Biochemist: The target is the nitrogen fixation protein NifQ from Burkholderiaceae: MKDSKPVDASACAAGAETLRSLLSGAVDQRNPDARLFAVLVAARARRNELALLGLSHAQLTRLLARHFPALSGDVAAELAAPFIVRSLPPAHAKFVATLHALLMRDIGAAVAVDDADCVASIVAHGCLRGDHLWRDLGLDGRDAVAAMLDRYFPAVAARNVGQLRWKKFLAQEAAASLGLPPGPAPGCPGCEDFPVCFPPQR

The starting antibody Fv, numbered sequentially along each chain, is: VH: EVQLLESGGGLVQPGGSLRLTCATSGFVFKKRSMSWVRQAPGKGLEWVSSYSPYGKGAYYADSVKGRFTISRDNSKSTLSLHMNSLRAEDSALYFCAKGPYDFVPAFELESWGQGTLVTVSS VL: DIQMTQSPSTLSASVGDRVTITCRASQSDDYELAWYQQKPGKAPKLLIYTAFIRASGVPSRFSGSGSGTEFTLTISSLQPDDFATYYCQHNYDGIITFGQGTKVEIK

The two are predicted to dock like this:
């Protein structure tokens, strides 16, 4: 349920400028993988949250070089500028590592391994956050998450036969890989749909 | 190379039913989102319904919810719109449109058919 | 649902003019907006997606900009082929919304 008042126009403009800068550096602005990464980076950059993207400085630098080779060195250096990487709480770190490993078990045939590694980390870190996964990642709907996961991690995506909300599904898969009962992802309690996904029970 | 051909339009009385079909070729049908968009004579574009290969499958505009059903047949690469309880305001040229294969960042309608005309009148 | 309001509804211009069409969303959206051109008796044609990316084969005189709730389509030097109706389009979690259209007419 969205308020009719404008959202922070300055953050929206900053995100749009980041997206424009990245895609201007791409070989082909219509390349779906380049478009995906530009969106994912811009979603964090507009909030000054690049440290929360889930990529190391070296990974982000290589990602920018791989997909945005015509991006000016100054812009690339600014986006990948050193940021303080914060330790995750142990439960969050374990969840991220588990989900990342699970996703990487079956990488889509059409994607680069380094790209899949980046997407897996970004998705796993996105599951730590409280908003809808698609909105937090800067995508335009739940079907965009489904399409991304089908391209990058088709085996995991195909297992969502019940069409569960993506954070809920991914948390269940991570728990199952450890032999644990299902439960919410670390970010699910902050989501507006939490009562629907996890109705109260005794 | 991409082709979208709508059919099934015609004259129908209020309360009647029609089934529109969009025959497609030149792309991998089962992996694409598809949409129906209509345009009343002299009016603007109005989205009607979409079919997604992911998640919920079918999406509807409020004006047609409960009356229209979108479906697809992957073996024939065809999209259908089953329209029930038709009203005069449903009279329009109905376009079939294809979403992009690229899943991000937008669901733009990159290819369009030429449309099939539906006229609802007593 | 998000409403999309275009302005102006009709625009009279001459060949060579710079033309700007505005699309305003009722809710904030980052940059997920497309623009279409439609000529009489023809299907719409995608011009711009992601607010600023030209579709394949679209001349460079077409450009898009904007973010949040306000987006623009600009034709830098209007050509005879550009007299048409233009629509913006937004997608939010599978719900597609079009603006009401802007007709660009010869002056």
């Amino acid at each position: 349920m969205k308020d009719s008042k404008p959202v922070d126009a300055s953050a929206c403009a900053a995100g749009a400028e980041t997206l424009r800068s990245l895609l201007s550096g791409a070989v082909d602005q219509r390349n779906p993988d380049a478009r995906l990464f530009a969106v994912l980076v811009a979603a964090r950059a507009r909030r000054n949250e690049l440290a929360l993207l889930g990529l190391s400085h070296a990974q982000l630098t290589r990602l920018l070089a791989r997909h945005f080779p015509a991006l000016s060195g100054d812009v690339a250096a600014e986006l990948a500028a050193p940021f303080i990487v914060r330790s995750l709480p142990p439960a969050h770190a374990k969840f991220v590592a588990t989900l990342h490993a699970l996703l990487m078990r079956d990488i889509g045939a059409a994607v680069a391994v380094d790209d899949a590694d980046c997407v897996a980390s970004i998705v796993a870190h996105g599951c730590l956050r409280g908003d809808h996964l698609w909105r937090d990642l800067g995508l335009d709907g739940r079907d965009a998450v489904a399409a991304m996961l089908d391209r990058y991690f088709p085996a995991v995506a195909a297992r969502n036969v019940g069409q569960l909300r993506w954070k809920k599904f991914l948390a269940q898969e991570a728990a199952a890989s450890l032999g644990l009962p299902p439960g919410p992802a670390p970010g699910c309690p902050g989501c507006e749909d939490f009562p629907v996904c996890f109705p109260p029970q005794r | 190379e991409v082709q979208l051909l709508e059919s099934g339009g015609g004259l129908v009385q209020p309360g009647g039913s029609l089934r529109l079909t969009c025959a497609t070729s030149g792309f991998v049908f089962k992996k694409r989102s598809m949409s129906w968009v209509r345009q009343a004579p002299g009016k603007g574009l109005e989205w009607v319904s979409s079919y997604s290969p992911y998640g919920k499958g079918a999406y509807y505009a409020d004006s047609v919810k409960g009356r229209f059903t979108i479906s697809r047949d992957n073996s024939k690469s065809t999209l259908s719109l089953h329209m029930n309880s038709l009203r005069a305001e449903d009279s329009a040229l109905y376009f079939c449109a294809k979403g992009p294969y690229d899943f991000v960042p937008a669901f733009e309608l990159e290819s369009w058919g030429q449309g099939t005309l539906v006229t609802v009148s007593s | 649902d998000i409403q999309m309001t275009q302005s102006p509804s009709t625009l009279s211009a001459s060949v060579g003019d710079r033309v700007t069409i505005t699309c305003r969303a009722s809710q904030s959206d980052d940059y997920e907006l497309a623009w279409y051109q439609q000529k009489p008796g023809k299907a719409p044609k995608l011009l711009i997606y992601t607010a600023f990316i030209r579709a394949s084969g679209v001349p460079s005189r077409f450009s898009g900009s904007g973010s949040g709730t306000e987006f623009t389509l600009t034709i830098s030097s209007l050509q005879p082929d550009d007299f048409a109706t233009y629509y913006c389009q937004h997608n939010y979690d599978g719900i597609i919304t079009f603006g009401q259209g802007t007709k660009v007419e010869i002056k």

Structural biologist: All the structures and binding effects here come from computation rather than measurement.

Biochemist: Should I expect heavy S52R + heavy D102E + light T50Y + light I53L to boost binding?

Structural biologist: No, expect a steep decline. Originally, heavy S52 hydrogen-bonds to target D143 and heavy D102 forms a salt bridge with target R35, while light T50 and I53 only graze NifQ. The candidate has no reliable modelled pose. Arginine and tyrosine might crowd places suited to small side chains, but no single mutation can be blamed.

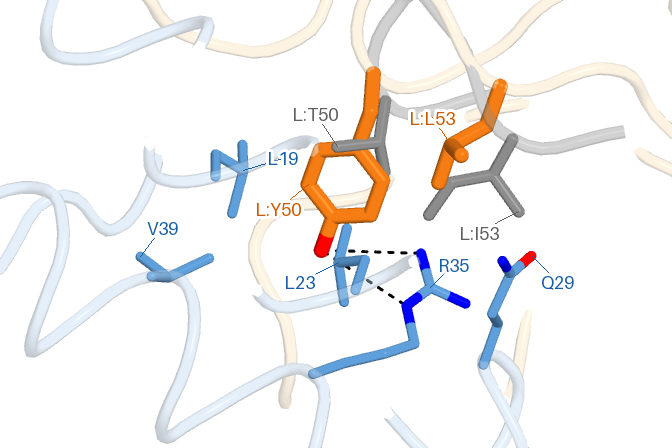
Light T50Y + I53L near target L19, L23 and R35, with old side chains gray, new ones orange and target residues blue. These views use one predicted model apiece and draw its polar contacts as dashes; the text follows the consensus of the predictions, so the two can differ.

Biochemist: With heavy D102Y + heavy F103P + light T50S + light F52L, how would the binder fare?

Structural biologist: Likely far worse than the starting design. Heavy F103 rests against target L36, A147, M148 and R151; the new proline and tyrosine both reach only A147 and R151. Light F52 covers target L19, R20 and L23, whereas leucine hardly engages that helix. Light S50 gains a hydrogen bond to target R35, but the lost aromatic packing probably outweighs it.

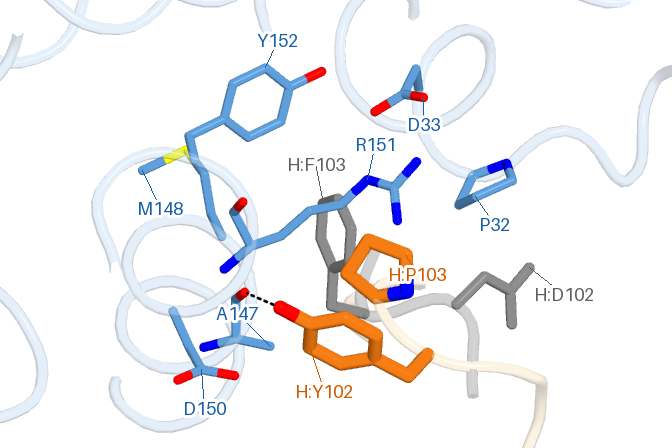
Heavy F103P + D102Y with target P32, A147, M148 and R151.

Biochemist: Is the heavy S52N + Y54N + P105G + F107G candidate a weaker or stronger partner?

Structural biologist: Much weaker, the prediction suggests, with no dependable placement. Heavy Y54 normally lies along target D143, A146, A147 and D150, and heavy P105 against target R35 and V39. The mutations remove packing surface, and the glycines may also loosen CDR-H3.

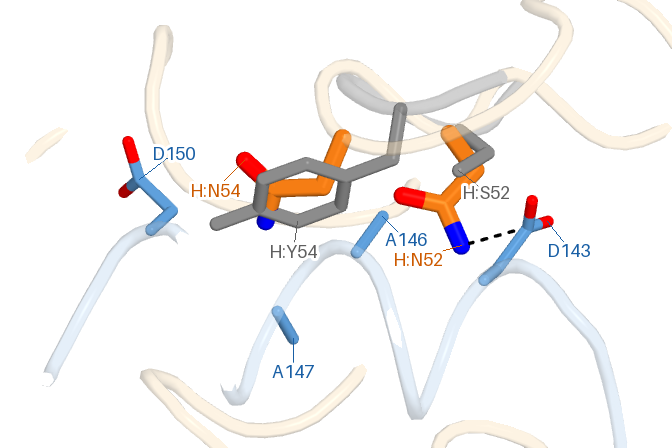
Heavy Y54N + S52N beside target D143, A146, A147 and D150.

Biochemist: Should heavy Y101D + heavy F103E + light Y92D improve binding?

Structural biologist: No, expect a large drop. Heavy Y101 has no steady contact to lose, but heavy F103 occupies a largely nonpolar patch, and light Y92 touches target W134 and hydrogen-bonds to R135. Burying a charge in place of the phenylalanine could be costly, although the new pose is too uncertain to tell.

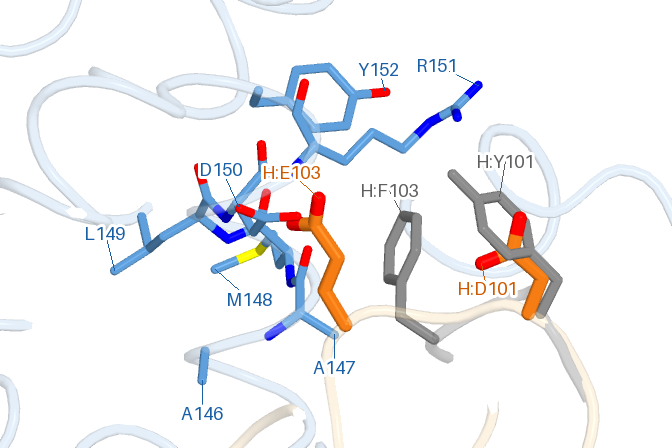
Heavy F103E + Y101D overlaid on the earlier design's pose, near target A147, M148 and R151.

Biochemist: How would heavy Y54T + heavy G55L + light Y31R compare with the current lead?

Structural biologist: Likely worse. Heavy T54 hydrogen-bonds to the backbone of target D143 but no longer reaches D150, and light R31 gives up the tyrosine's packing against target L19. Heavy L55 adds contact with target R142, D143 and A146, apparently too little to make up for the missing rings.

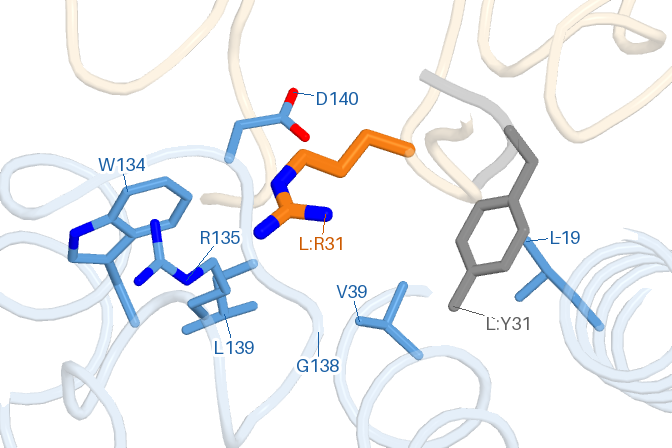
Light Y31R with target L19, L139 and D140.

Biochemist: Does heavy Y54N + heavy F103G + heavy P105G + light Y92D make a weaker or stronger partner?

Structural biologist: Far weaker, as modelled, and without a convincing pose. The rings contacting target A146, M148, V39 and W134 disappear together, so I suspect that too little packing remains.

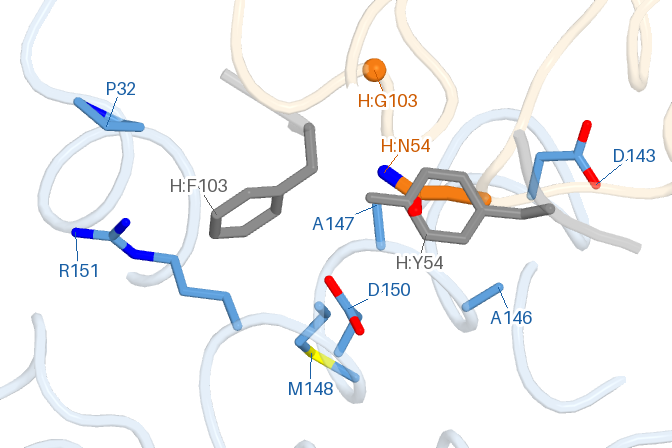
Heavy Y54N + F103G superimposed on the earlier design's pose, beside target A146, A147 and M148.

Biochemist: Should I expect a boost from heavy Y54F + heavy V104L + light Y49E?

Structural biologist: No, expect about the same binding. Heavy F54 stays against target A146, A147 and D150. Light E49 trades the tyrosine's packing for a salt bridge to target R30, while heavy L104 loses the valine's contacts with target L36 and L139, and heavy D102 releases target R35. Gains and losses may cancel.

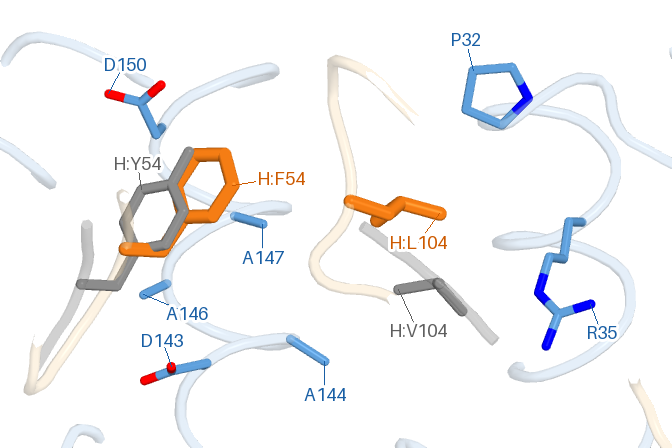
Heavy Y54F + V104L near target D143, A146, A147 and D150.

Biochemist: Were the binder to carry heavy Y54F + light Q27H + light G94S, how would it fare?

Structural biologist: Likely on par with the current lead, still the starting design. Heavy F54 again keeps most of the tyrosine's packing, suggesting that the hydroxyl is dispensable. Light H27 hydrogen-bonds to the backbone of target S4, and light S94 to target D143. The contacts don't explain why these additions bring no gain.

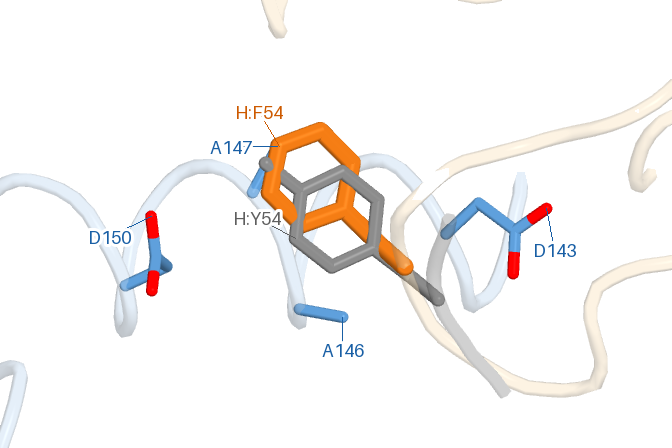
Heavy Y54F alongside target D143, A146, A147 and D150.

Biochemist: Is heavy Y54K + G55D + F107W weaker or stronger?

Structural biologist: Much weaker in the prediction, which settles on no clear pose. Heavy Y54 loses its ring, and heavy G55, whose backbone hydrogen-bonds to target Q163, becomes an acid near an already acidic helix. Heavy F107 only brushes target D140 and D143, but tryptophan may not fit there. Any of these could contribute.

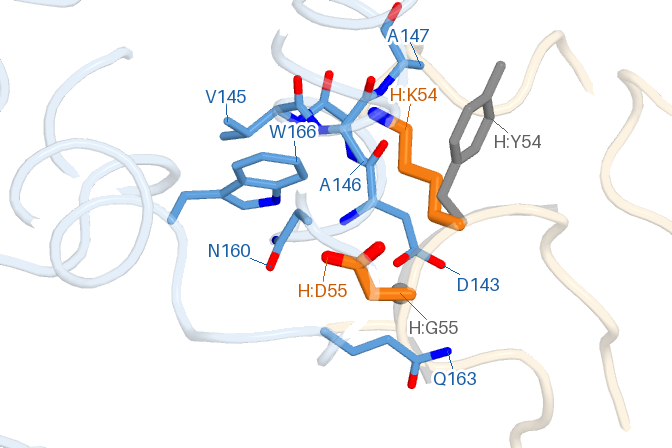
Heavy Y54K + G55D placed on the earlier design's pose, near target D143, A146 and Q163.

Biochemist: Would heavy G55Y + heavy A106E + light Y49D + light D93L boost binding?

Structural biologist: No, expect a severe decline, with no trustworthy new contacts. Light D93 forms a salt bridge with target R142 and hydrogen-bonds to that loop's backbone; leucine cannot supply the charge. Light Y49 also gives up its ring beside target R30 and R35, and heavy E106 might repel target D140.

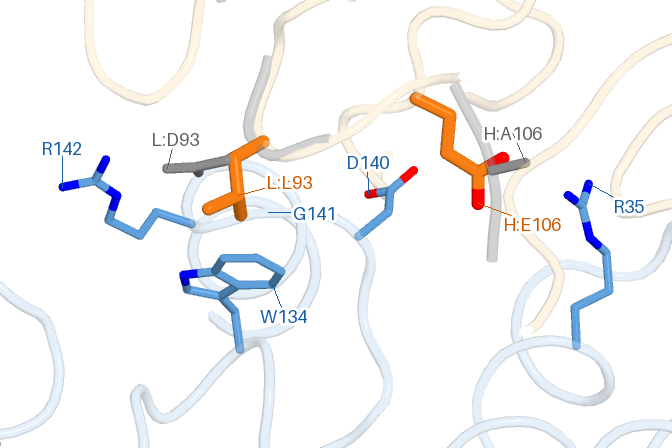
Light D93L + heavy A106E overlaid on the earlier design's pose, with target R35, D140 and R142.

Biochemist: How would the binder do with heavy Y59R + heavy A106Y + light F52D?

Structural biologist: Likely far worse, and its placement is uncertain. Aspartate seems a poor substitute for light F52 against target L19 and L23. Replacing heavy Y59 also removes a hydroxyl bonded to target D143, and tyrosine at heavy 106 may crowd target R35 and D140.

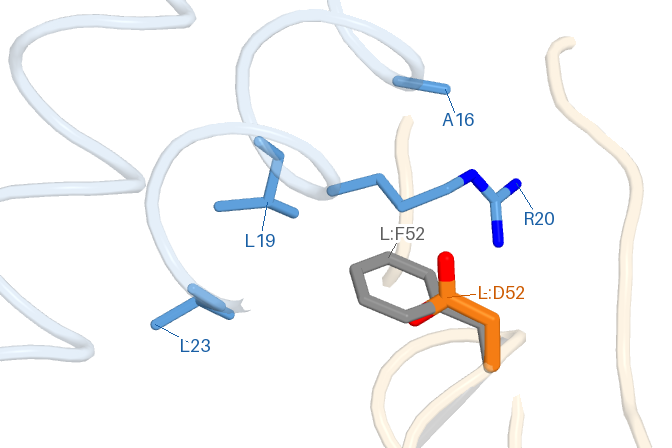
Light F52D set on the earlier design's pose, beside target L19, R20 and L23.

Biochemist: Is the light I53E + N91K + Y92E candidate a weaker or stronger partner?

Structural biologist: Stronger, by prediction, and it becomes the current lead. Two marginal positions acquire salt bridges: light E53 with target R35, and light K91 with target D140. Light E92 keeps contact with target W134 and turns the hydrogen bond to R135 into a salt bridge. Heavy E108 and light Y49 let go of target R35, but the combined charge matching plausibly outweighs that.

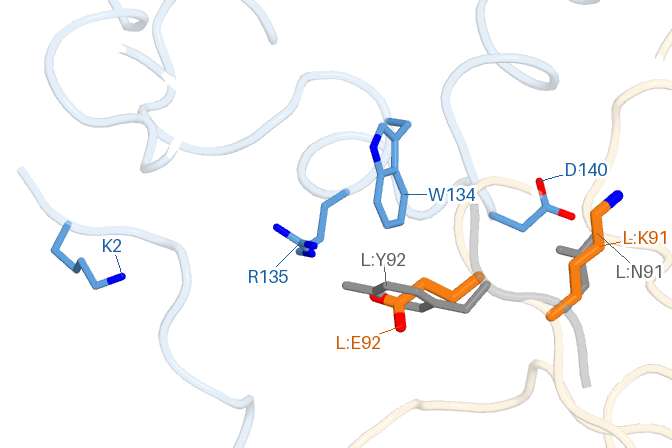
Light Y92E + N91K with target W134, R135 and D140.

Biochemist: On that background, should heavy D102L + heavy E108A + light D30S + light Y31F boost binding?

Structural biologist: Yes, a boost is likely, and these mutations are carried forward too. Light Y31 touches target G15, A16 and L19; phenylalanine leaves A16 but extends to V39, A42, A43 and R46. Light K91 also gains a salt bridge to target D143. The other mutated residues lose steady contact, including salt bridges from heavy E108 to target R30 and light D30 to target R46. Better burial of the ring may compensate, though its effect isn't isolated.

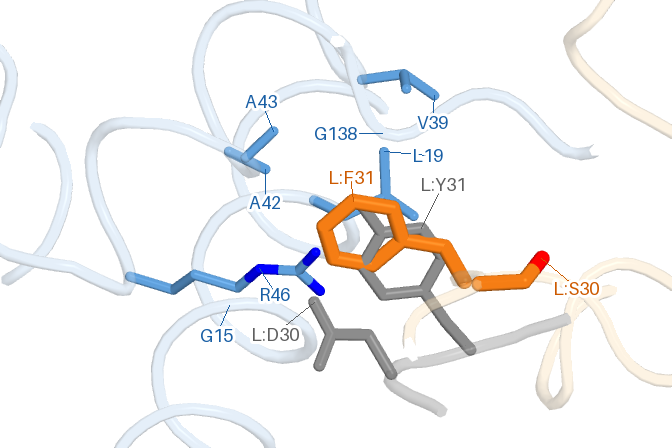
Light Y31F + D30S among target L19, V39, A42, A43 and R46.

Biochemist: How would heavy K56Y + heavy P105S + light S56N fare relative to this lead?

Structural biologist: Likely about level, so the current lead stays. Heavy Y56 keeps contact with target Q163 and adds packing and a hydrogen bond at R142. Heavy S105 loses most of the proline's contact with target R35, perhaps offsetting that. Light position 56 has no steady contact either way.

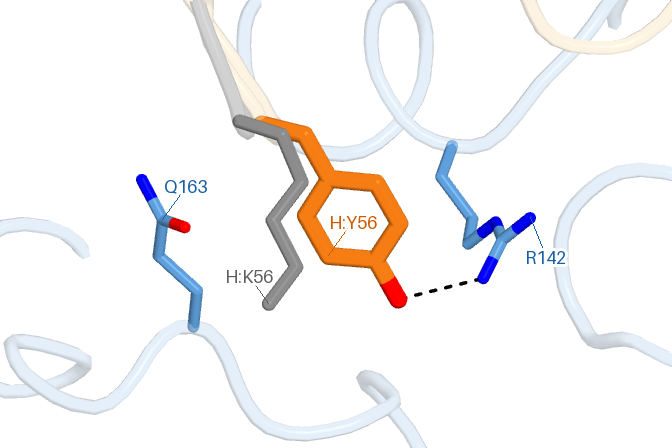
Heavy K56Y beside target R142 and Q163.

Biochemist: Is heavy S52N + heavy Y54N + light D29I + light K91R weaker or stronger?

Structural biologist: Weaker, it appears from the model. Heavy N52 hydrogen-bonds to target D143, and light R91 preserves the lysine's salt bridges. However, heavy N54 packs only against target A147, light I29 loses a backbone hydrogen bond to target R46, and light F31 withdraws from target A43 and R46. Reduced packing is a plausible cause.

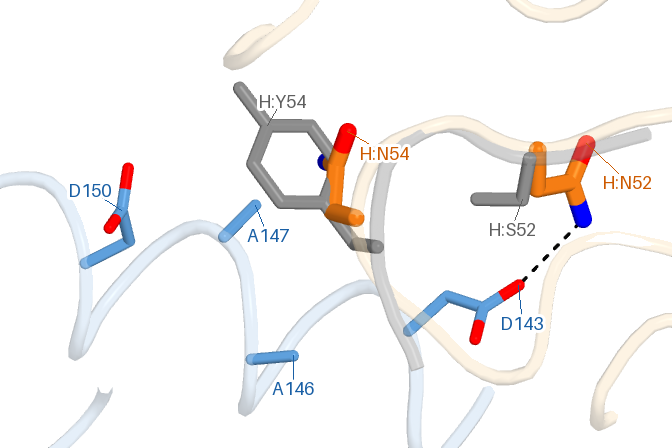
Heavy Y54N + S52N near target D143, A146, A147 and D150.

Biochemist: Should I expect light T50R + E53D + K91N to help binding?

Structural biologist: No, expect a sharp decline. Light T50 hydrogen-bonds to target R35, whereas arginine puts a like charge beside it. Light D53 keeps the salt bridge to target R35, but light N91 exchanges bridges to target D140 and D143 for a hydrogen bond to D140. Light F31 also loses target V39 and A43. Poorer charge matching and packing probably both contribute.

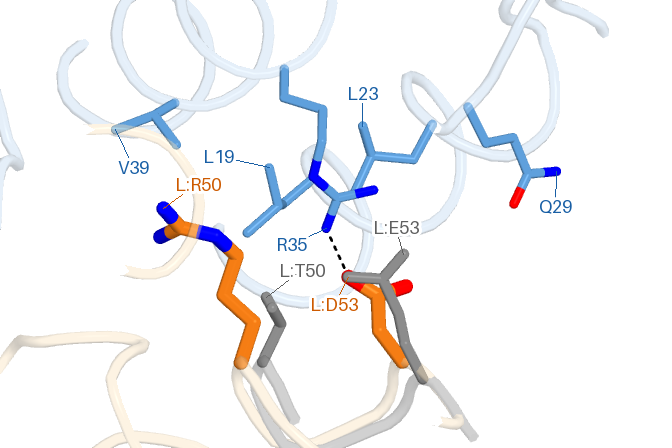
Light T50R + E53D with target L19, L23 and R35.

Biochemist: Which design comes out best overall?

Structural biologist: The one carrying heavy D102L + E108A and light D30S + Y31F + I53E + N91K + Y92E. It is predicted to bind far better than the start, with a confidently modelled interface: VH: EVQLLESGGGLVQPGGSLRLTCATSGFVFKKRSMSWVRQAPGKGLEWVSSYSPYGKGAYYADSVKGRFTISRDNSKSTLSLHMNSLRAEDSALYFCAKGPYLFVPAFALESWGQGTLVTVSS VL: DIQMTQSPSTLSASVGDRVTITCRASQSDSFELAWYQQKPGKAPKLLIYTAFERASGVPSRFSGSGSGTEFTLTISSLQPDDFATYYCQHKEDGIITFGQGTKVEIK

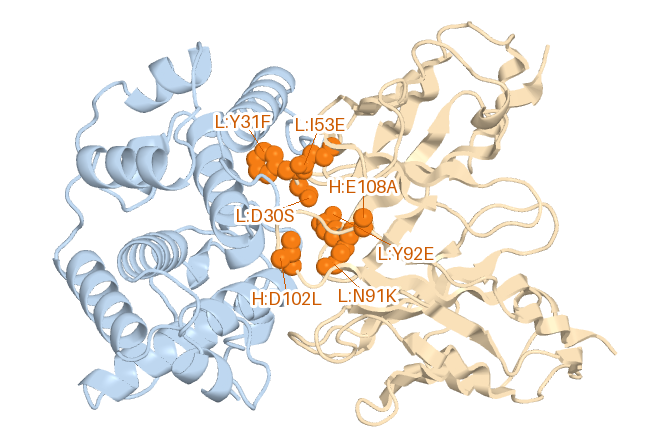
The whole final complex, with the target pale blue, the binder pale orange and side chains differing from the start as orange spheres.

Biochemist: What does this target want from a binder?

Structural biologist: The predictions favor aromatic rings against its helices: heavy F103 at target L36, A147 and M148, tyrosine or phenylalanine at heavy 54 along target A146, A147 and D150, light F52 at target L19 and L23, and light F31 between target L19 and V39.

They also favor complementary charges: light E53 for target R35, light K91 for target D140 and D143, light E92 for target R135, and light D93 for target R142. A small polar residue appears to suit light 50, while the acids at heavy 102, heavy 108 and light 30 seem dispensable.

They argue against replacing those four rings with small or charged residues, placing a positive charge beside target R35, or removing the one facing target D140. Because the mutations come in groups, each positional preference remains an inference.